# Side-chain edits at the interface of a nanobody and an ABM domain-containing protein

A helical glutamate stands out on the target, an ABM domain-containing protein, because all three complementarity-determining regions (CDRs) of the starting nanobody converge on it. Whether an edit strengthens, weakens or preserves binding is assessed by computation, and the structures too are computed rather than measured.

Target sequence: MTKIYLTGTLTCPDEDIAVVRAALPDHIRLTRAEPGCLSFDIIETVPGTYKVDEIFANRAAFEAHQTRTRASDWYRITGQMARDFAVTEK

Starting nanobody: EVQLVESGGGVVQPGGSLRLSCAASGFTISDYSMYWYRQAAGIERELIAAILRTGTTYYVDSVKGRFTISRDNSENTMYLQMNSLRAEDTGLYYCARADRLSGGALIDLFGFFSWGQGTLVTVSS

Computed backbone of the complex, before any changes:
């Protein structure tokens, strides 16, 4: 099965850093609990910039993750923020 | 001069309700993301609710479903409706405005906030 890799950065406006930090632990916990989530890492490299690295077992797991994320508090907060993501299949 | 004035605090029994107000002056409240924090004795301030510039709201789990943040742009005022109050909700409640960072450096997150003086909420049996 081809694994799905996502890597990139999420950048949040300065005024939203507090709420993004508050919402992040649940997003990490819920994502890591998803079937087919092999790895999910997100770290704040400088204030307001988040390096994201994800690995999913297959396309179906990745798409299920995208669906859950779009319905989440995380996406309500961050959905309009700048993203520079690259998705690859290996 | 940016000022934030909280009001509406008081003493209430468990299960009761209070509505806090945060009257803002010196800026337009809808141009900023606004926050409610609370501080219990011996504990650091904790975020409880936010209303983003976009109108999106966020609540920590401990108040979700019980507290509602809102704003009235015509009165330049933010509100916190608190229902089903518990003893654990006792504390000093602050409203806050998050300022933008100059140059992108963050030394202390709370140093980027404009704060009110706080309003005391006591939930006692």
């Amino acid at each position: 099965m081809t694994k799905i890799y996502l890597t990139g950065t999420l950048t949040c406006p300065d005024e939203d850093i507090a709420v993004v930090r508050a919402a992040l632990p649940d997003h990490i916990r819920l994502t890591r609990a998803e079937p087919g989530c092999l790895s999910f890492d997100i770290i704040e490299t400088v204030p307001g910039t988040y390096k994201v690295d994800e690995i999913f077992a297959n396309r179906a797991a990745f798409e299920a993750h995208q669906t859950r994320t779009r319905a989440s508090d995380w996406y309500r907060i961050t959905g309009q923020m700048a993203r520079d993501f690259a998705v690859t299949e290996k | 001069e940016v000022q934030l004035v909280e009001s509406g605090g008081g003493v209430v029994q468990p299960g009761g309700s209070l509505r806090l107000s945060c009257a803002a002056s010196g800026f337009t409240i809808s141009d900023y993301s606004m926050y409610w924090y609370r501080q219990a004795a011996g504990i650091e301030r904790e975020l409880i609710a936010a209303i983003l510039r976009t109108g999106t709201t966020y609540y920590v789990d401990s108040v979700k479903g019980r507290f509602t943040i809102s704003r009235d742009n015509s009165e330049n005022t933010m509100y916190l409706q608190m229902n089903s109050l518990r003893a654990e909700d006792t504390g000093l409640y602050y409203c806050a405005r998050a300022d933008r960072l100059s140059g992108g450096a963050l030394i202390d997150l709370f140093g980027f906030f404009s704060w009110g003086q706080g309003t005391l909420v006591t939930v006692s049996s």

Numbering is sequential along each chain and follows no antibody scheme. The glutamate, target Glu15, forms an acidic patch with Asp14 and Asp16. Beside it, target Ile17, Ala18, Val19, Ala22, Ala23 and Ile77 offer a nonpolar surface bordered by Arg76. Each variant is made from, and compared with, the best design so far, termed the incumbent.

## CDR contacts along the target helices

Following Y58D/L106I, predicted binding to the target is greatly reduced. In the incumbent, CDR2 Tyr58 covers target Val19, Ala22, Ala23 and Ile77 and hydrogen-bonds to the Ala22 backbone, while CDR3 Leu106 rests against target Pro47. The variant cannot be placed reliably. A short, charged side chain plausibly suits this nonpolar surface poorly, although the two edits cannot be separated.

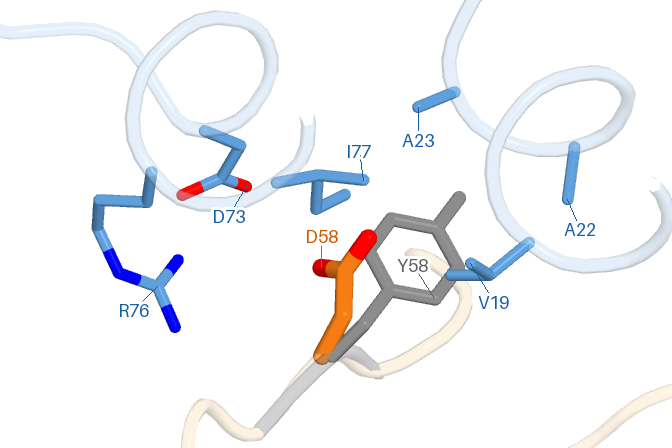
Y58D overlaid on the incumbent's pose near target Val19, Ala22, Ala23 and Ile77, with the old side chain gray, the new one orange and target residues blue. The close-ups each come from a single predicted structure, whose polar contacts are dashed; a bond that most other predictions lack is treated as absent in the text.

Bearing A98G/D108N in CDR3, the binder is predicted to bind far less strongly. Binder Ala98 lies against target Glu15, whereas Asp108 has no lasting partner on the target. No dependable complex emerges, perhaps because glycine removes a contacting methyl group and loosens the loop.

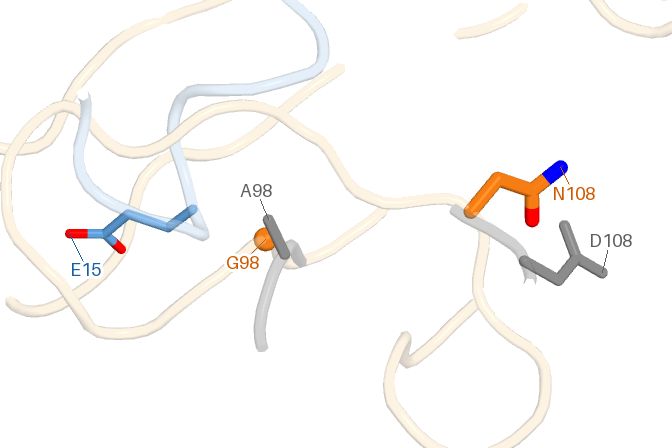
A98G/D108N overlaid on the incumbent's pose beside target Glu15.

The Y35W/L101R variant seems, in the model, to bind much less strongly than the incumbent. CDR1 Tyr35 hydrogen-bonds to the backbone of target Glu15 and covers Ala18 and Val19, while CDR3 Leu101 meets target Asp14 through packing and a backbone hydrogen bond. The new contacts are uncertain, but tryptophan lacks the tyrosine hydroxyl and may be too bulky here.

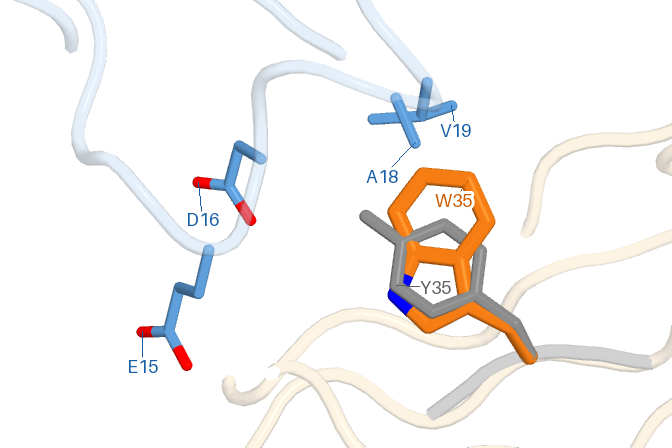
Y35W overlaid on the incumbent's pose with target Glu15, Asp16, Ala18 and Val19.

The T57V/F113W variant's predicted affinity sinks far below the incumbent's. CDR2 Thr57 bonds to target Arg76 through its backbone, and CDR3 Phe113 touches target Ala18. Valine could in principle keep that bond, and with no trustworthy placement of the variant, the contacts leave the loss unexplained.

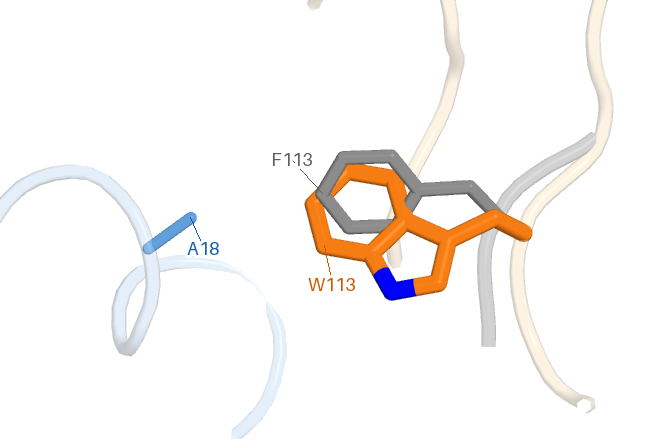
F113W overlaid on the incumbent's pose next to target Ala18.

## CDR2 at the nonpolar surface, and the CDR3 loop

T56V/D99V is computed to be about equivalent to the incumbent, so the starting design stays. CDR2 Val56 leans on target Arg76 as threonine does, and CDR3 position 99 makes no persistent contact in either form. The similar shapes of threonine and valine suggest that the hydroxyl is dispensable.

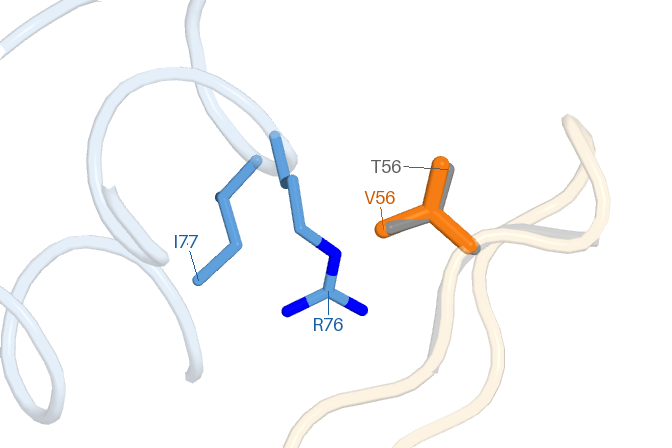
T56V beside target Arg76 and Ile77.

Following T56I/Y58F, predicted binding is enhanced, and this variant becomes the incumbent. Binder Ile56 keeps the contact with target Arg76 and also reaches Ile77. Binder Phe58 gives up the hydrogen bond to target Ala22 but covers the same four nonpolar residues, while binder Ala50 eases away from target Val19. Better hydrophobic coverage may outweigh these losses, though neither edit can be credited alone.

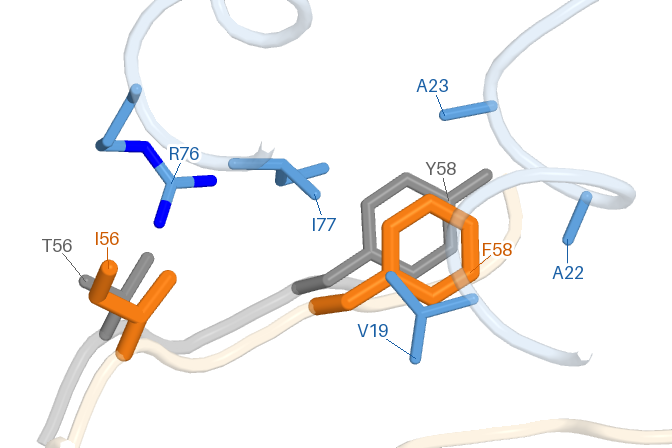
T56I/Y58F with target Val19, Ala22, Ala23, Arg76 and Ile77.

With A98R/L106S, the binder is expected to bind far less strongly. In the incumbent, Ala98 adjoins target Glu15, and Leu106 contacts target Ile17 and Pro47. The variant has no well-defined binding mode. Arginine may fit badly at the base of CDR3 despite the nearby acids, and serine offers little nonpolar surface.

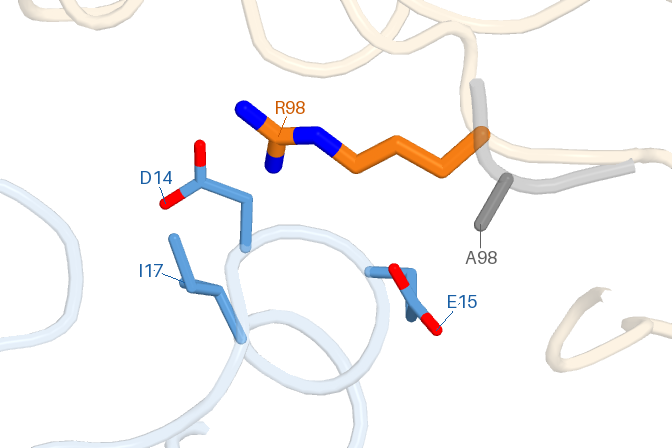
A98R near target Asp14, Glu15 and Ile17.

The A50M/I56Y variant appears, by prediction, to bind much more weakly than the incumbent. In CDR2, Ala50 only grazes target Val19, while Ile56 spans target Arg76 and Ile77. Both replacements are larger and may crowd the interface, but the modelled complex is too uncertain to show this.

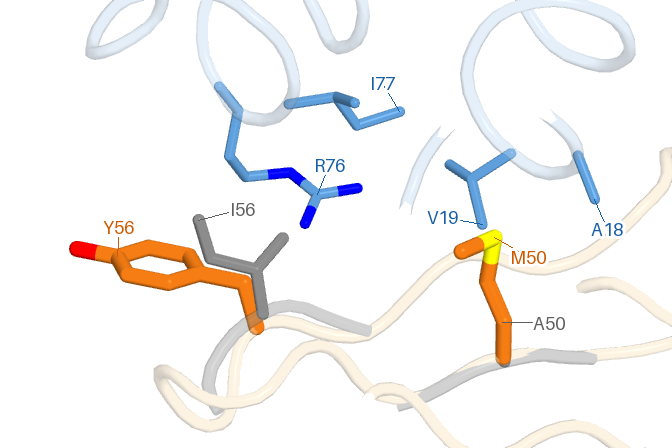
A50M/I56Y overlaid on the incumbent's pose with target Ala18, Val19, Arg76 and Ile77.

The computed affinity of A98R/F112H falls far below the incumbent's. The edits alter the CDR3 contacts of Ala98 with target Glu15 and of Phe112 with target Asp14, and no reliable arrangement results. A second large loss with Arg98 casts suspicion on that residue without isolating it.

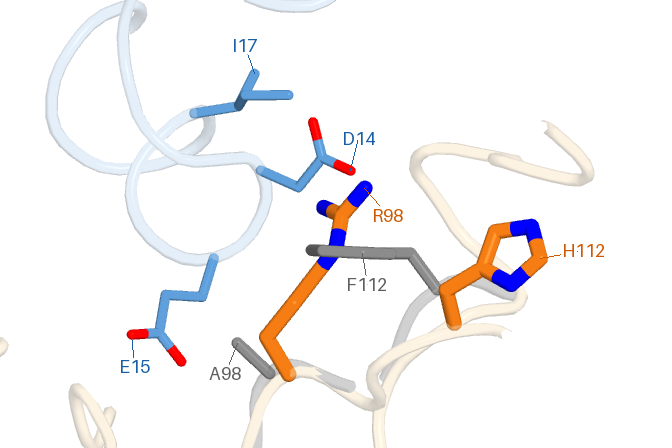
A98R/F112H near target Asp14, Glu15 and Ile17.

## CDR1 and the acidic patch

Against the incumbent, Y32R/S33T is predicted to be stronger, and both edits are carried forward. Binder Tyr32 scarcely reaches target Glu15, whereas Arg32 forms a salt bridge with it. Binder Thr33 preserves serine's packing and backbone hydrogen bond with target Glu15, and its hydrogen bond to Asp16. Target Val19 also gains a bond from binder Tyr35 to its backbone and renewed packing from binder Ala50. Charge pairing and closer seating may both contribute.

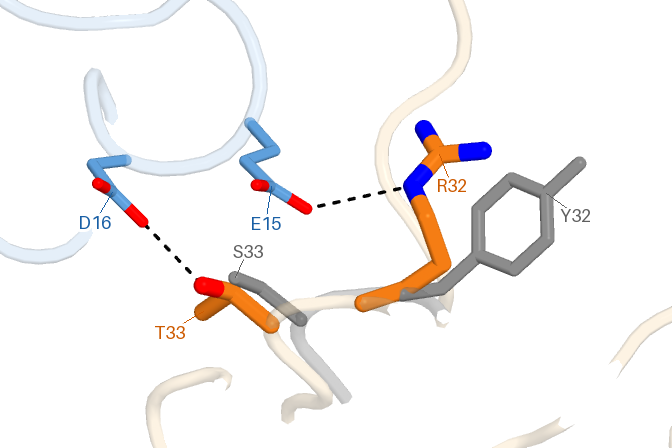
Y32R/S33T with target Glu15 and Asp16.

Following T33N/L101R, modelled binding is reduced. Binder Asn33 hydrogen-bonds to target Asp16 and the Glu15 backbone but loses threonine's packing, and binder Tyr35 loses its bond to target Val19. New salt bridges join binder Arg101 to target Asp14 and binder Arg53 to target Asp16, yet apparently fail to offset the altered CDR1 fit.

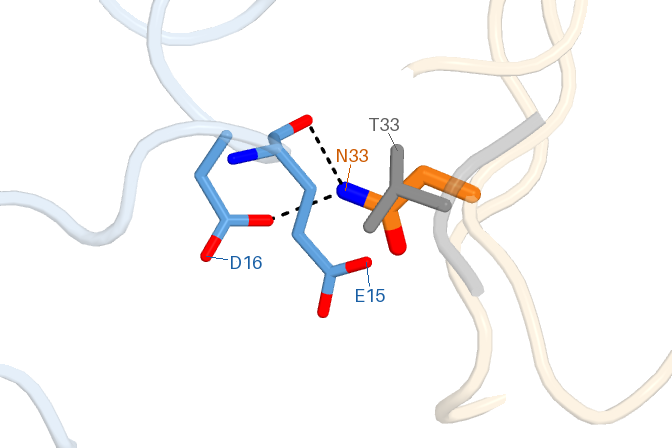
T33N beside target Glu15 and Asp16.

Bearing T33H/D99G, the binder is predicted to bind less strongly. Binder His33 lies against target Glu15 and Asp16 and bonds to the latter, but lacks threonine's backbone bond to Glu15. Binder position 99 remains marginal to the interface. Binder Arg32 loses its salt bridge and Tyr35 its hold on target Val19, suggesting that the larger ring displaces CDR1, despite new contacts elsewhere with target Ala18 and Ala22.

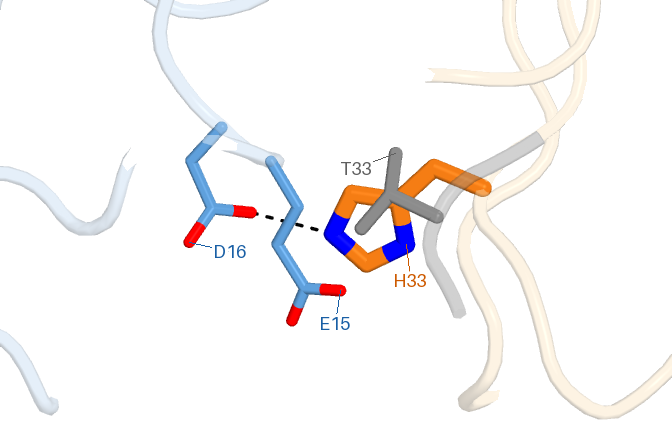
T33H beside target Glu15 and Asp16.

## Around target Arg76 and Asp14

The I56R/R100F variant seems, computationally, to bind far less strongly than the incumbent. Binder Ile56 now rests on target Arg76 alone, and CDR3 Arg100 brushes target Asp14. The variant's placement is unresolved, but electrostatics offers a possible reason: one edit adds positive charge beside an arginine, and the other removes it near the acidic patch.

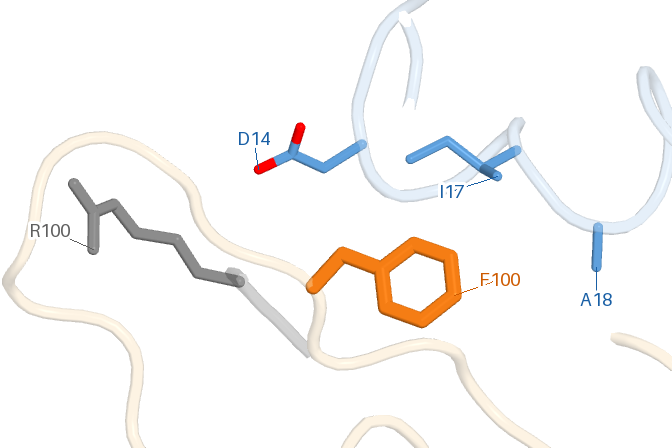
R100F near target Asp14, Ile17 and Ala18.

The I56L/L106R variant's expected affinity drops below the incumbent's. Binder Leu56 makes only glancing contact with target Arg76, and position 106 has no stable contact before or after. Threonine, valine and isoleucine all maintain packing from position 56, so branching close to the backbone may matter there.

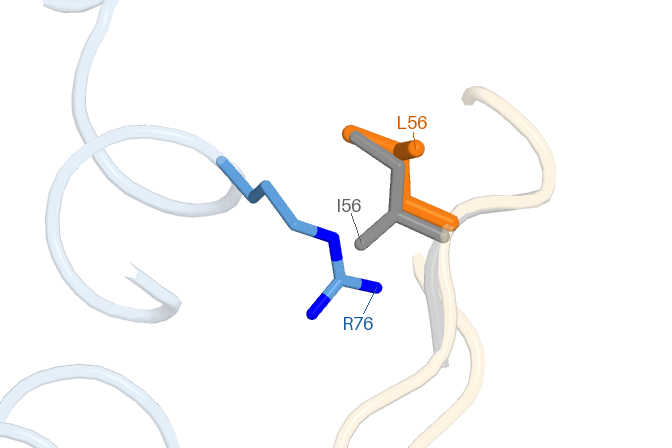
I56L beside target Arg76.

Relative to the incumbent, D31S/A98F is computed to be stronger, and it takes over. CDR3 Phe98 extends alanine's contact with target Glu15 to Asp14, while binder Leu101 loses its contacts with that aspartate. CDR1 Ser31 has no steady partner, but replaces an acid that skims target Glu15. Broader packing, reduced repulsion or both could account for the gain.

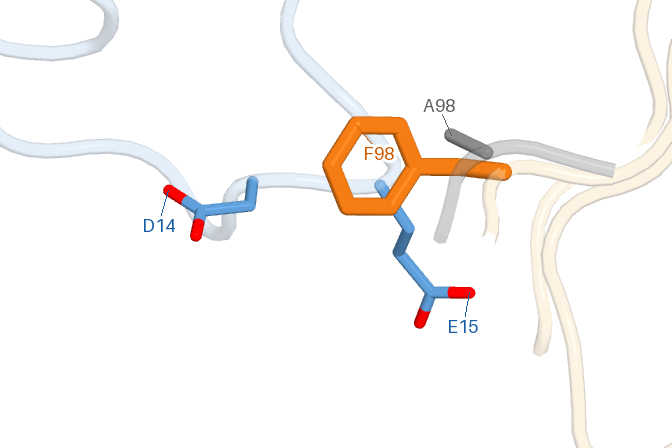
A98F with target Asp14 and Glu15.

Following T33N/F58D, predicted binding is sharply reduced. The edits replace binder Thr33, which engages target Glu15 and Asp16, and Phe58, which covers target Val19, Ala22, Ala23 and Ile77. No credible complex is obtained. Both variants carrying Asp58 fare very poorly, consistent with a penalty for exchanging the ring for a charge.

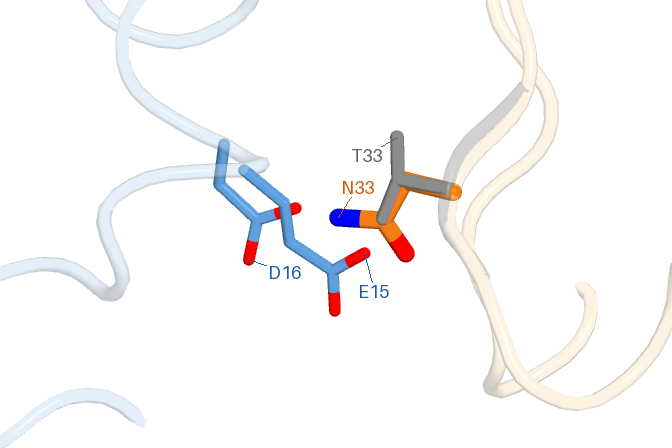
T33N overlaid on the incumbent's pose with target Glu15 and Asp16.

## The interface as a whole

The best design overall carries D31S/Y32R/S33T/T56I/Y58F/A98F and is predicted to bind far more strongly than the starting nanobody.

Final sequence: EVQLVESGGGVVQPGGSLRLSCAASGFTISSRTMYWYRQAAGIERELIAAILRTGITFYVDSVKGRFTISRDNSENTMYLQMNSLRAEDTGLYYCARFDRLSGGALIDLFGFFSWGQGTLVTVSS

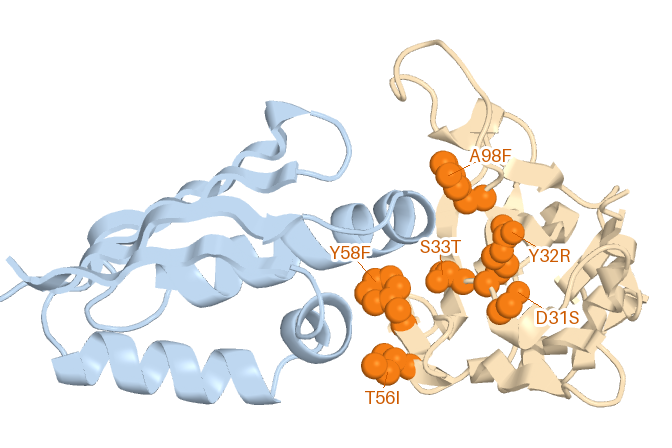
The final complex, with the target pale blue, the binder pale orange and side chains that differ from the start as orange spheres.

The final interface is modelled with confidence. Because the edits come in pairs, preferences at single positions remain inferences.

At the acidic patch, the predictions favor close fit over simply adding positive charge. Binder Thr33 and Tyr35 supply hydrogen bonds, Phe98 covers target Asp14 and Glu15, and binder Arg100 and Arg53 form salt bridges with those two acids, respectively. A neutral residue at binder position 31 and arginine at 32 suit this region, although the Arg32 bridge is absent from the final model.

On the nonpolar surface, the predictions favor an aromatic ring at binder position 58 and a β-branched residue such as isoleucine at 56, supported by Ala50, Leu52 and Leu109. The binder's Thr57 backbone holds target Arg76, and its framework Lys64 pairs with target Asp73. In the binder, the predictions argue against aspartate at 58, asparagine or histidine at 33, glycine or arginine at 98, and leucine, tyrosine or arginine at 56.